The surface this antibody Fv covered on its target, a DUF7079 family protein from Thiomonas sp. FB-6, was mostly hydrophobic. Helices rich in leucine and phenylalanine lay beside a loop carrying valine, isoleucine and tryptophan, with an arginine and a short acidic loop supplying charge.

Target sequence: MGTALSDERREDVWEALSDAFIDNEVHYEFIARRIVGVPVAELKEIFFTEVAPYCGQNLLTVIPPIWAGFDRQRLVENIRAMQARGRRCLLARWRMRCSMAFCRIHFRGIWARIEAELGKKMAAPYAEHSPDG

Starting antibody: VH: DVQLQESGPSLVKPSQTLSLTCSVTGDPDSVYLVSWIRKFPGNRLEYMGYVNILGDTDYNPSLKSRISITRDTSKNQYYLDLNSVTTEDTATYYCANNHFAYWGQGTLVTVSA VL: DIVLTQSPATLSVTPGNSVSLSCRASQSIGNALHWYQQKSHESPRLLIKATSIRMSGIPSRFSGSGSGTDFTLSINSVETEDFGMYFCQQLYQAPPTFGGGTKLEIK

Backbone model:
Amino acid sequence: MGTALSDERREDVWEALSDAFIDNEVHYEFIARRIVGVPVAELKEIFFTEVAPYCGQNLLTVIPPIWAGFDRQRLVENIRAMQARGRRCLLARWRMRCSMAFCRIHFRGIWARIEAELGKKMAAPYAEHSPDG
Amino acid sequence: DVQLQESGPSLVKPSQTLSLTCSVTGDPDSVYLVSWIRKFPGNRLEYMGYVNILGDTDYNPSLKSRISITRDTSKNQYYLDLNSVTTEDTATYYCANNHFAYWGQGTLVTVSA
Amino acid sequence: DIVLTQSPATLSVTPGNSVSLSCRASQSIGNALHWYQQKSHESPRLLIKATSIRMSGIPSRFSGSGSGTDFTLSINSVETEDFGMYFCQQLYQAPPTFGGGTKLEIK
């Protein structure tokens, strides 16, 4: 099977990664568990170019906070809208590229924590297939 | 793992500017905005405003003409300036991260002649 | 500004008994209501976020409920370390505002 994600699987990945931006009590192992099986390099690109530019706003304001999780339908709609604006307008595309660069600098620690949890699952795959489980 | 700590003078005269510093240590890269909150005698809490890592600010309208919140990214420090203070500005001043999960220990500032 | 009214102002309780603290908002704030504890000479401590979500390390005897304008912090079987001030806060509309507090004290 190729590395190309179905629309549904990509939206699942978006929802999982969005949980990294809800507040200061993020459960990185739960995020990683939901995205295992997608190549890590692809996940990294999705994180910095698709999810963080939208979801990172939650960390930059006080009101209203998203504490319990991003609504999946609205998350998908807003990410899609951002992508469409970038295809339609050169100024919007430039702003998106600047946002991506900002995200790569300032949200790198968030990604590093997700990547570490993904690495744990790859290093010990037999634990997920334990005979007693 | 994030620590915030307020510092500055404990006594300020009326009509002067109150200036405080919030220093962030432990995990400063995880702090994307700092808010200032003060607690008056009698236990009333007041949100003062914030600055985020983009330099955007939001101030309580009650303080808007007198408040300035700034930051120095190279020092992981955030600053509060409150102009033209009166004795009614006597309070314990706190800085807090993001959505108020971590607060500094607070610093009492007395405004008195 | 959204006004949060906490009642009672002071609540005296014998350890082991259960209490409820009230916070009422001047308008609907959905679930954007948060609870803090502040003991003498300490910083506020976030107990409950978004009405009912307990922060890590907060004992299960603390719980939050409500919606819209009426919110409750419940403490089942109060312990001696629970005495102090309790504040509610709304993060629904700028500026964020706090309630006036409830002092929980030993009876």

All structures and binding changes here were computed, and none was checked by measurement. Antibody residues are marked heavy or light and numbered sequentially along each chain; unmarked residues are the target's. Each candidate was built on the best design so far, the template, and its substitutions were kept only if it became the new template.

The first candidate changed heavy tyrosine 32 to proline and light lysine 49 to asparagine, which weakened the predicted association relative to the template. In CDR-H1, the tyrosine had rested against Leu59 and Phe107, while proline reached only Leu59. The framework lysine gave up a salt bridge to Asp23 and contact with Trp67, leaving asparagine against Asn24. Either loss could have been responsible.

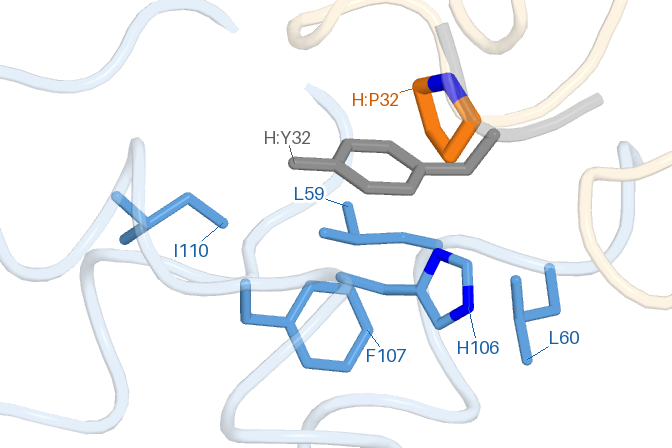
Heavy tyrosine 32 to proline near Leu59 and Phe107, with the old side chain gray, the new one orange and target residues blue. Throughout, dashed lines are the polar contacts of just the one model drawn; the text follows the consensus of the predictions, so the two can differ.

With light leucine 91 to lysine and light glutamine 93 to aspartate, both in CDR-L3, the antibody was expected to bind less readily. Leucine had nestled against Ile63, Pro65 and Trp67; lysine instead met Val62 and formed a salt bridge with Asp23. Light position 93 only grazed Ile63 either way. The new charge pair apparently did not repay the lost hydrophobic packing.

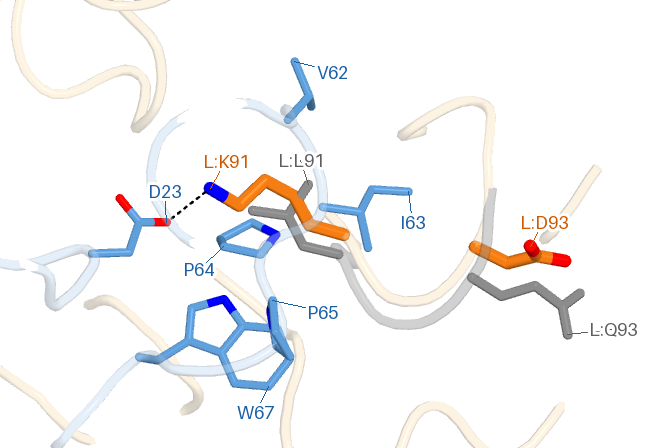
Light leucine 91 to lysine and light glutamine 93 to aspartate, with Asp23, Ile63, Pro65 and Trp67.

Heavy serine 30 to leucine and light methionine 55 to glutamate seemed to leave predicted affinity higher, and this candidate became the template. The leucine found no stable partner, and the CDR-L2 glutamate traded methionine's contact with Glu25 for a brush with Asn24. The benefit may have been indirect: nearby heavy Asp29 now lay against Gly109 and Ile110 and formed a salt bridge with Arg113.

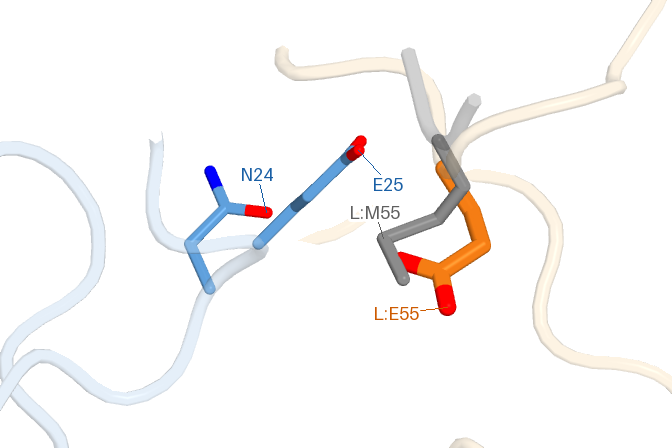
Light methionine 55 to glutamate beside Asn24 and Glu25.

Relative to that template, heavy aspartate 29 to glutamine and heavy tyrosine 32 to lysine greatly weakened the modelled association. Glutamine lost the aspartate's packing and its salt bridge to Arg113. Lysine kept tyrosine's contacts with Leu59, Phe107 and the His106 backbone, but placing a charge among hydrophobic side chains was probably costly.

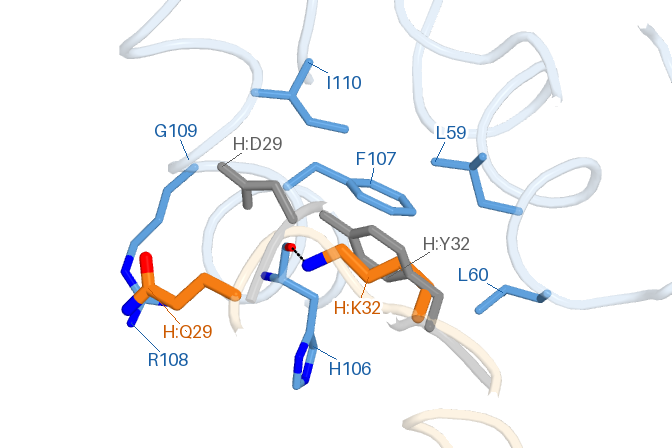
Heavy aspartate 29 to glutamine and heavy tyrosine 32 to lysine, with Leu59, His106, Phe107 and Ile110.

Carrying heavy tyrosine 32 to methionine and heavy histidine 99 to methionine, the next candidate was predicted to bind less readily. Both positions kept their packing partners but lost hydrogen bonds, the tyrosine's to the His106 backbone and the CDR-H3 histidine's to Asp23. Flexible methionine may have been a poor stand-in for these rigid, polar rings.

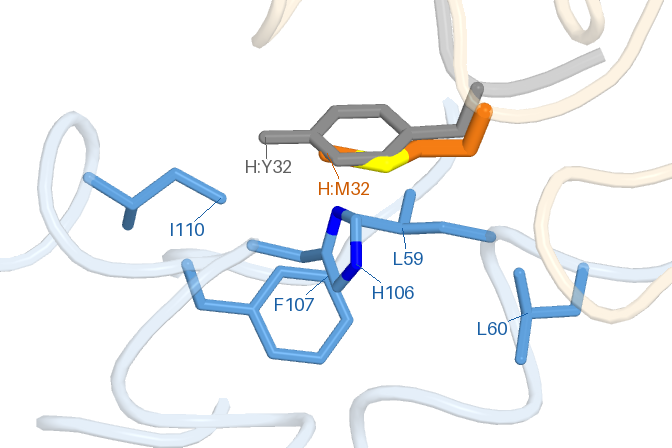
Heavy tyrosine 32 to methionine beside Leu59, His106 and Phe107.

Light tyrosine 92 to phenylalanine and light proline 96 to glycine appeared to leave computed affinity lower. Either aromatic ring merely skimmed Ile63, whereas the proline had sat against it and glycine hardly reached it. Removing proline may also have loosened CDR-L3.

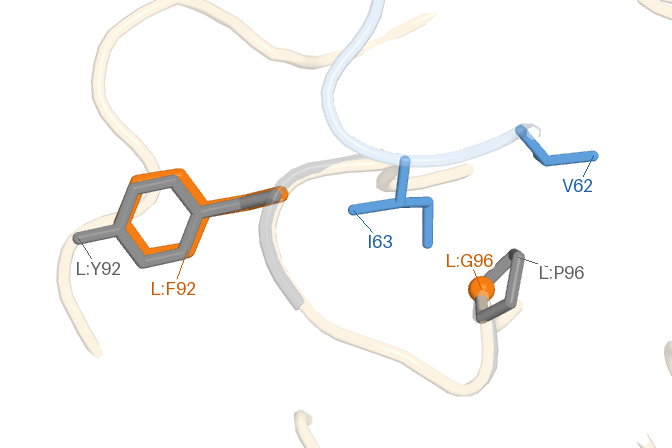
Light tyrosine 92 to phenylalanine and light proline 96 to glycine near Val62 and Ile63.

Heavy proline 28 to serine and light histidine 34 to isoleucine strengthened the predicted association, giving a new template. In CDR-L1, isoleucine kept histidine's contact with Trp67, perhaps offering the indole a better nonpolar partner, and light Ala32 joined it there. Heavy position 28 still had no lasting contact, but heavy Leu30 settled against Ile110 and Arg113 as heavy Asp29 left Gly109 and Ile110.

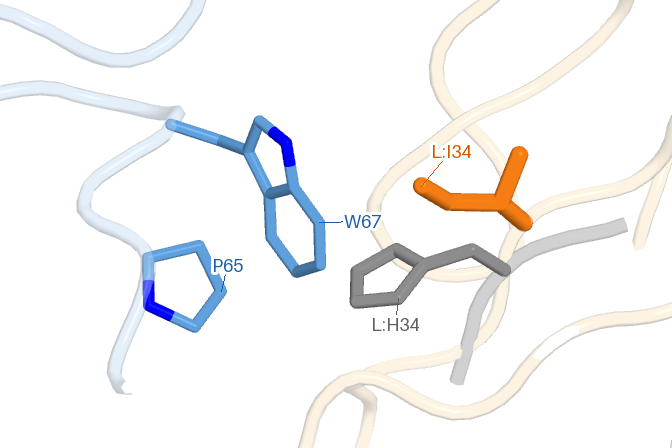
Light histidine 34 to isoleucine beside Pro65 and Trp67.

Given heavy phenylalanine 100 to methionine and light alanine 32 to tryptophan, the antibody was expected to bind far less readily. Methionine largely lost the CDR-H3 phenylalanine's hold on Val62. Tryptophan extended alanine's contact with Trp67 to Pro64 and Pro65, yet touching more of the target did not rescue the pair. The missing phenyl ring, the added bulk or both may have hurt.

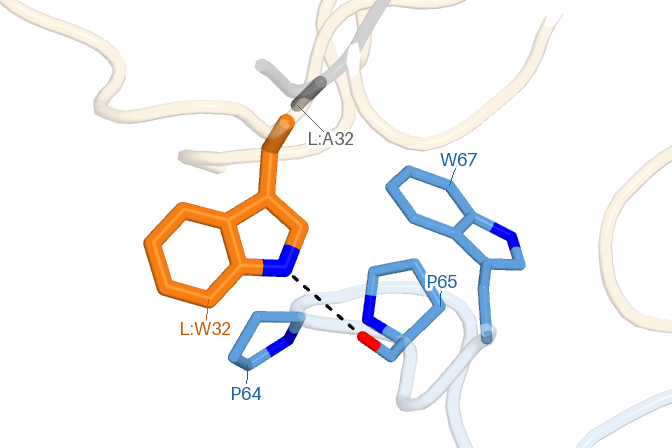
Light alanine 32 to tryptophan with Pro64, Pro65 and Trp67.

Heavy aspartate 27 to tyrosine and light isoleucine 53 to tryptophan seemed to leave predicted affinity about where it was, so the template stayed. Tyrosine forfeited a salt bridge to Arg113, while the CDR-L2 tryptophan lay against Trp67 and Ala68, where isoleucine had made only glancing contact. A loss and a gain plausibly cancelled.

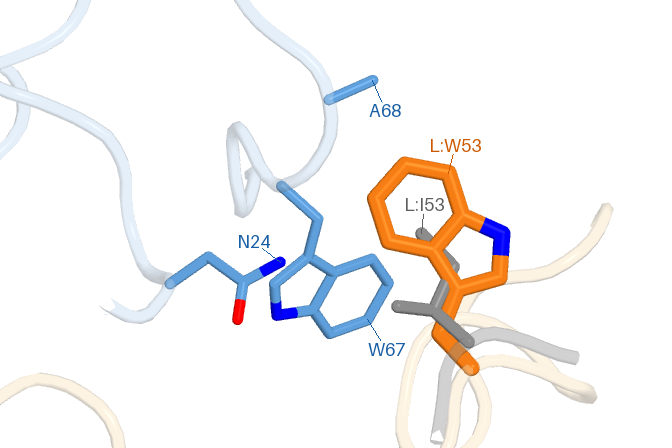
Light isoleucine 53 to tryptophan near Asn24, Trp67 and Ala68.

Compared with the template, heavy leucine 33 to methionine and light serine 56 to glycine weakened the computed association. Methionine covered Leu60, Thr61 and Val62 as leucine had, though heavy Asn52 no longer leaned on Leu60. Glycine lacked the hydroxyl-bearing side chain, and serine's hydrogen bond to Glu25 disappeared. Neither substitution could be singled out.

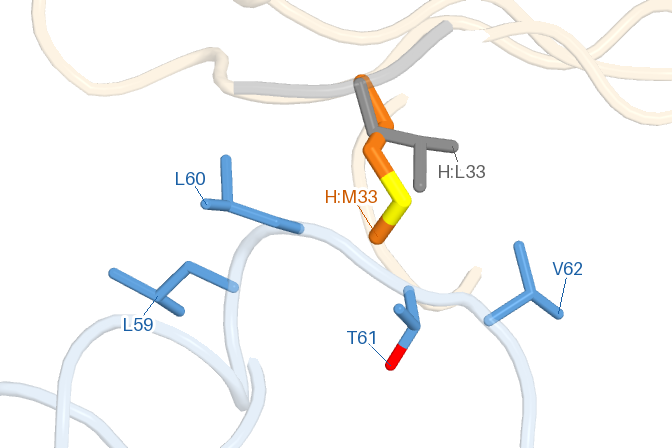
Heavy leucine 33 to methionine beside Leu60, Thr61 and Val62.

With heavy tyrosine 32 to phenylalanine and heavy alanine 101 to glycine, the antibody was predicted to bind more readily and became the template. Phenylalanine kept tyrosine's contacts with Leu59, Phe107 and Ile110, heavy position 101 had no steady partner before or after, and light Leu91 gained contact with Trp67. These contacts explain little, though a ring without a hydroxyl may have suited the hydrophobic patch better.

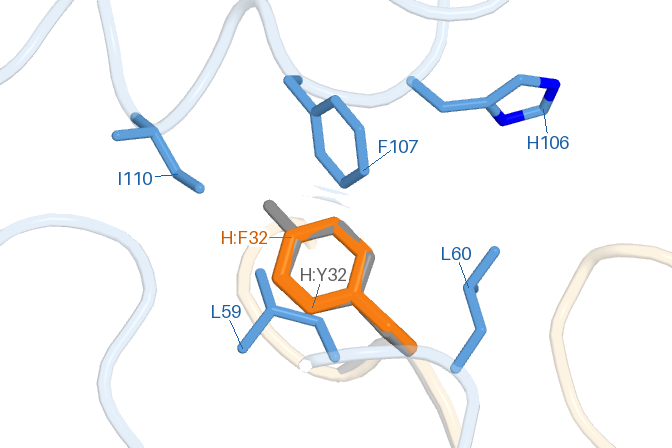
Heavy tyrosine 32 to phenylalanine among Leu59, Phe107 and Ile110.

Heavy aspartate 29 to glutamate and heavy phenylalanine 100 to tryptophan appeared to leave modelled affinity lower. The acid still paired with Arg113 and the ring still met Val62, so the contacts offered no clear cause. Both side chains had grown, and perhaps one fitted less comfortably.

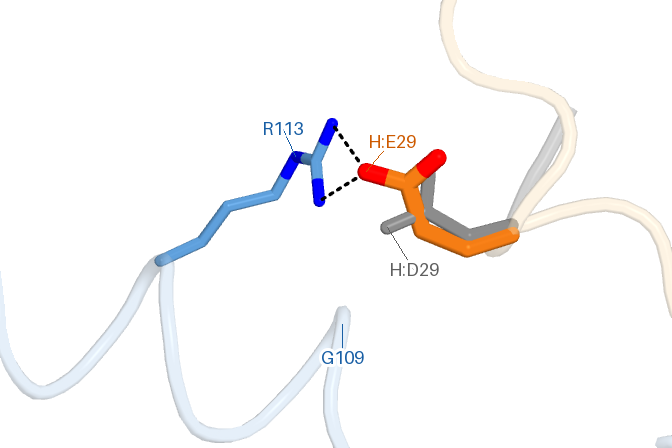
Heavy aspartate 29 to glutamate near Gly109 and Arg113.

Relative to the template, heavy tyrosine 50 to valine and light serine 56 to tyrosine did not appreciably alter the predicted association, and neither was kept. In CDR-H2, the smaller valine still reached Val62. The new light tyrosine exchanged serine's hydrogen bond to Glu25 for contact with His27, while heavy Leu33 and heavy His99 shifted partners. The trades apparently balanced.

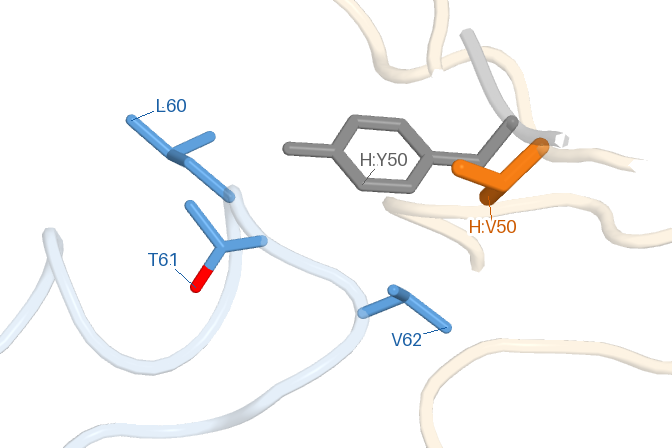
Heavy tyrosine 50 to valine with Leu60, Thr61 and Val62.

Bearing light alanine 32 to glycine and light isoleucine 34 to histidine, the antibody was expected to bind less readily. Glycine lost alanine's contact with Trp67, while the restored histidine still touched that ring. The result was consistent with Trp67 preferring nonpolar side chains at these positions.

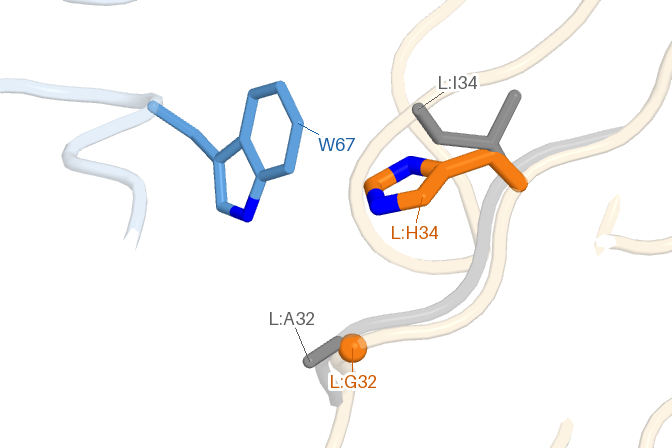
Light alanine 32 to glycine and light isoleucine 34 to histidine beside Trp67.

The best design was therefore the eleventh candidate, which had acquired heavy Ser28, Leu30, Phe32 and Gly101, and light Ile34 and Glu55. It was predicted to bind far better than the starting antibody, with a confidently modelled interface.

Final antibody: VH: DVQLQESGPSLVKPSQTLSLTCSVTGDSDLVFLVSWIRKFPGNRLEYMGYVNILGDTDYNPSLKSRISITRDTSKNQYYLDLNSVTTEDTATYYCANNHFGYWGQGTLVTVSA VL: DIVLTQSPATLSVTPGNSVSLSCRASQSIGNALIWYQQKSHESPRLLIKATSIRESGIPSRFSGSGSGTDFTLSINSVETEDFGMYFCQQLYQAPPTFGGGTKLEIK

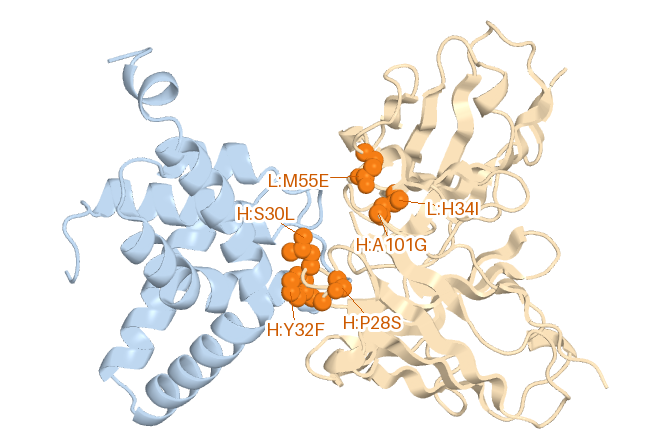
The final complex, with the target pale blue, the antibody pale orange and side chains that differ from the start as orange spheres.

Because substitutions came in pairs, the preferences at single positions remain inferences. On the target's helices, the predictions favored an aromatic ring at heavy position 32, with phenylalanine against Leu59, Phe107 and Ile110. Aliphatic side chains supported it: heavy Leu30 on Ile110, and heavy Ile53 and Leu54 on Leu60 and Phe102. Along the hydrophobic loop, they favored heavy Leu33 and Phe100 at Val62, light Pro96 at Ile63, and modest nonpolar side chains at light positions 32, 34 and 91 around Trp67.

For the polar sites, the favored design paired heavy Asp27 and Asp29 with Arg113, light Lys49 with Asn24, and light Ser56 with Glu25, although heavy Asp27 and light Ser56 seemed replaceable when other contacts were gained. The predictions went against candidates that put lysine into hydrophobic sites, cut contacting side chains back to glycine, or replaced heavy Asp29 or Phe100, even with close chemical relatives.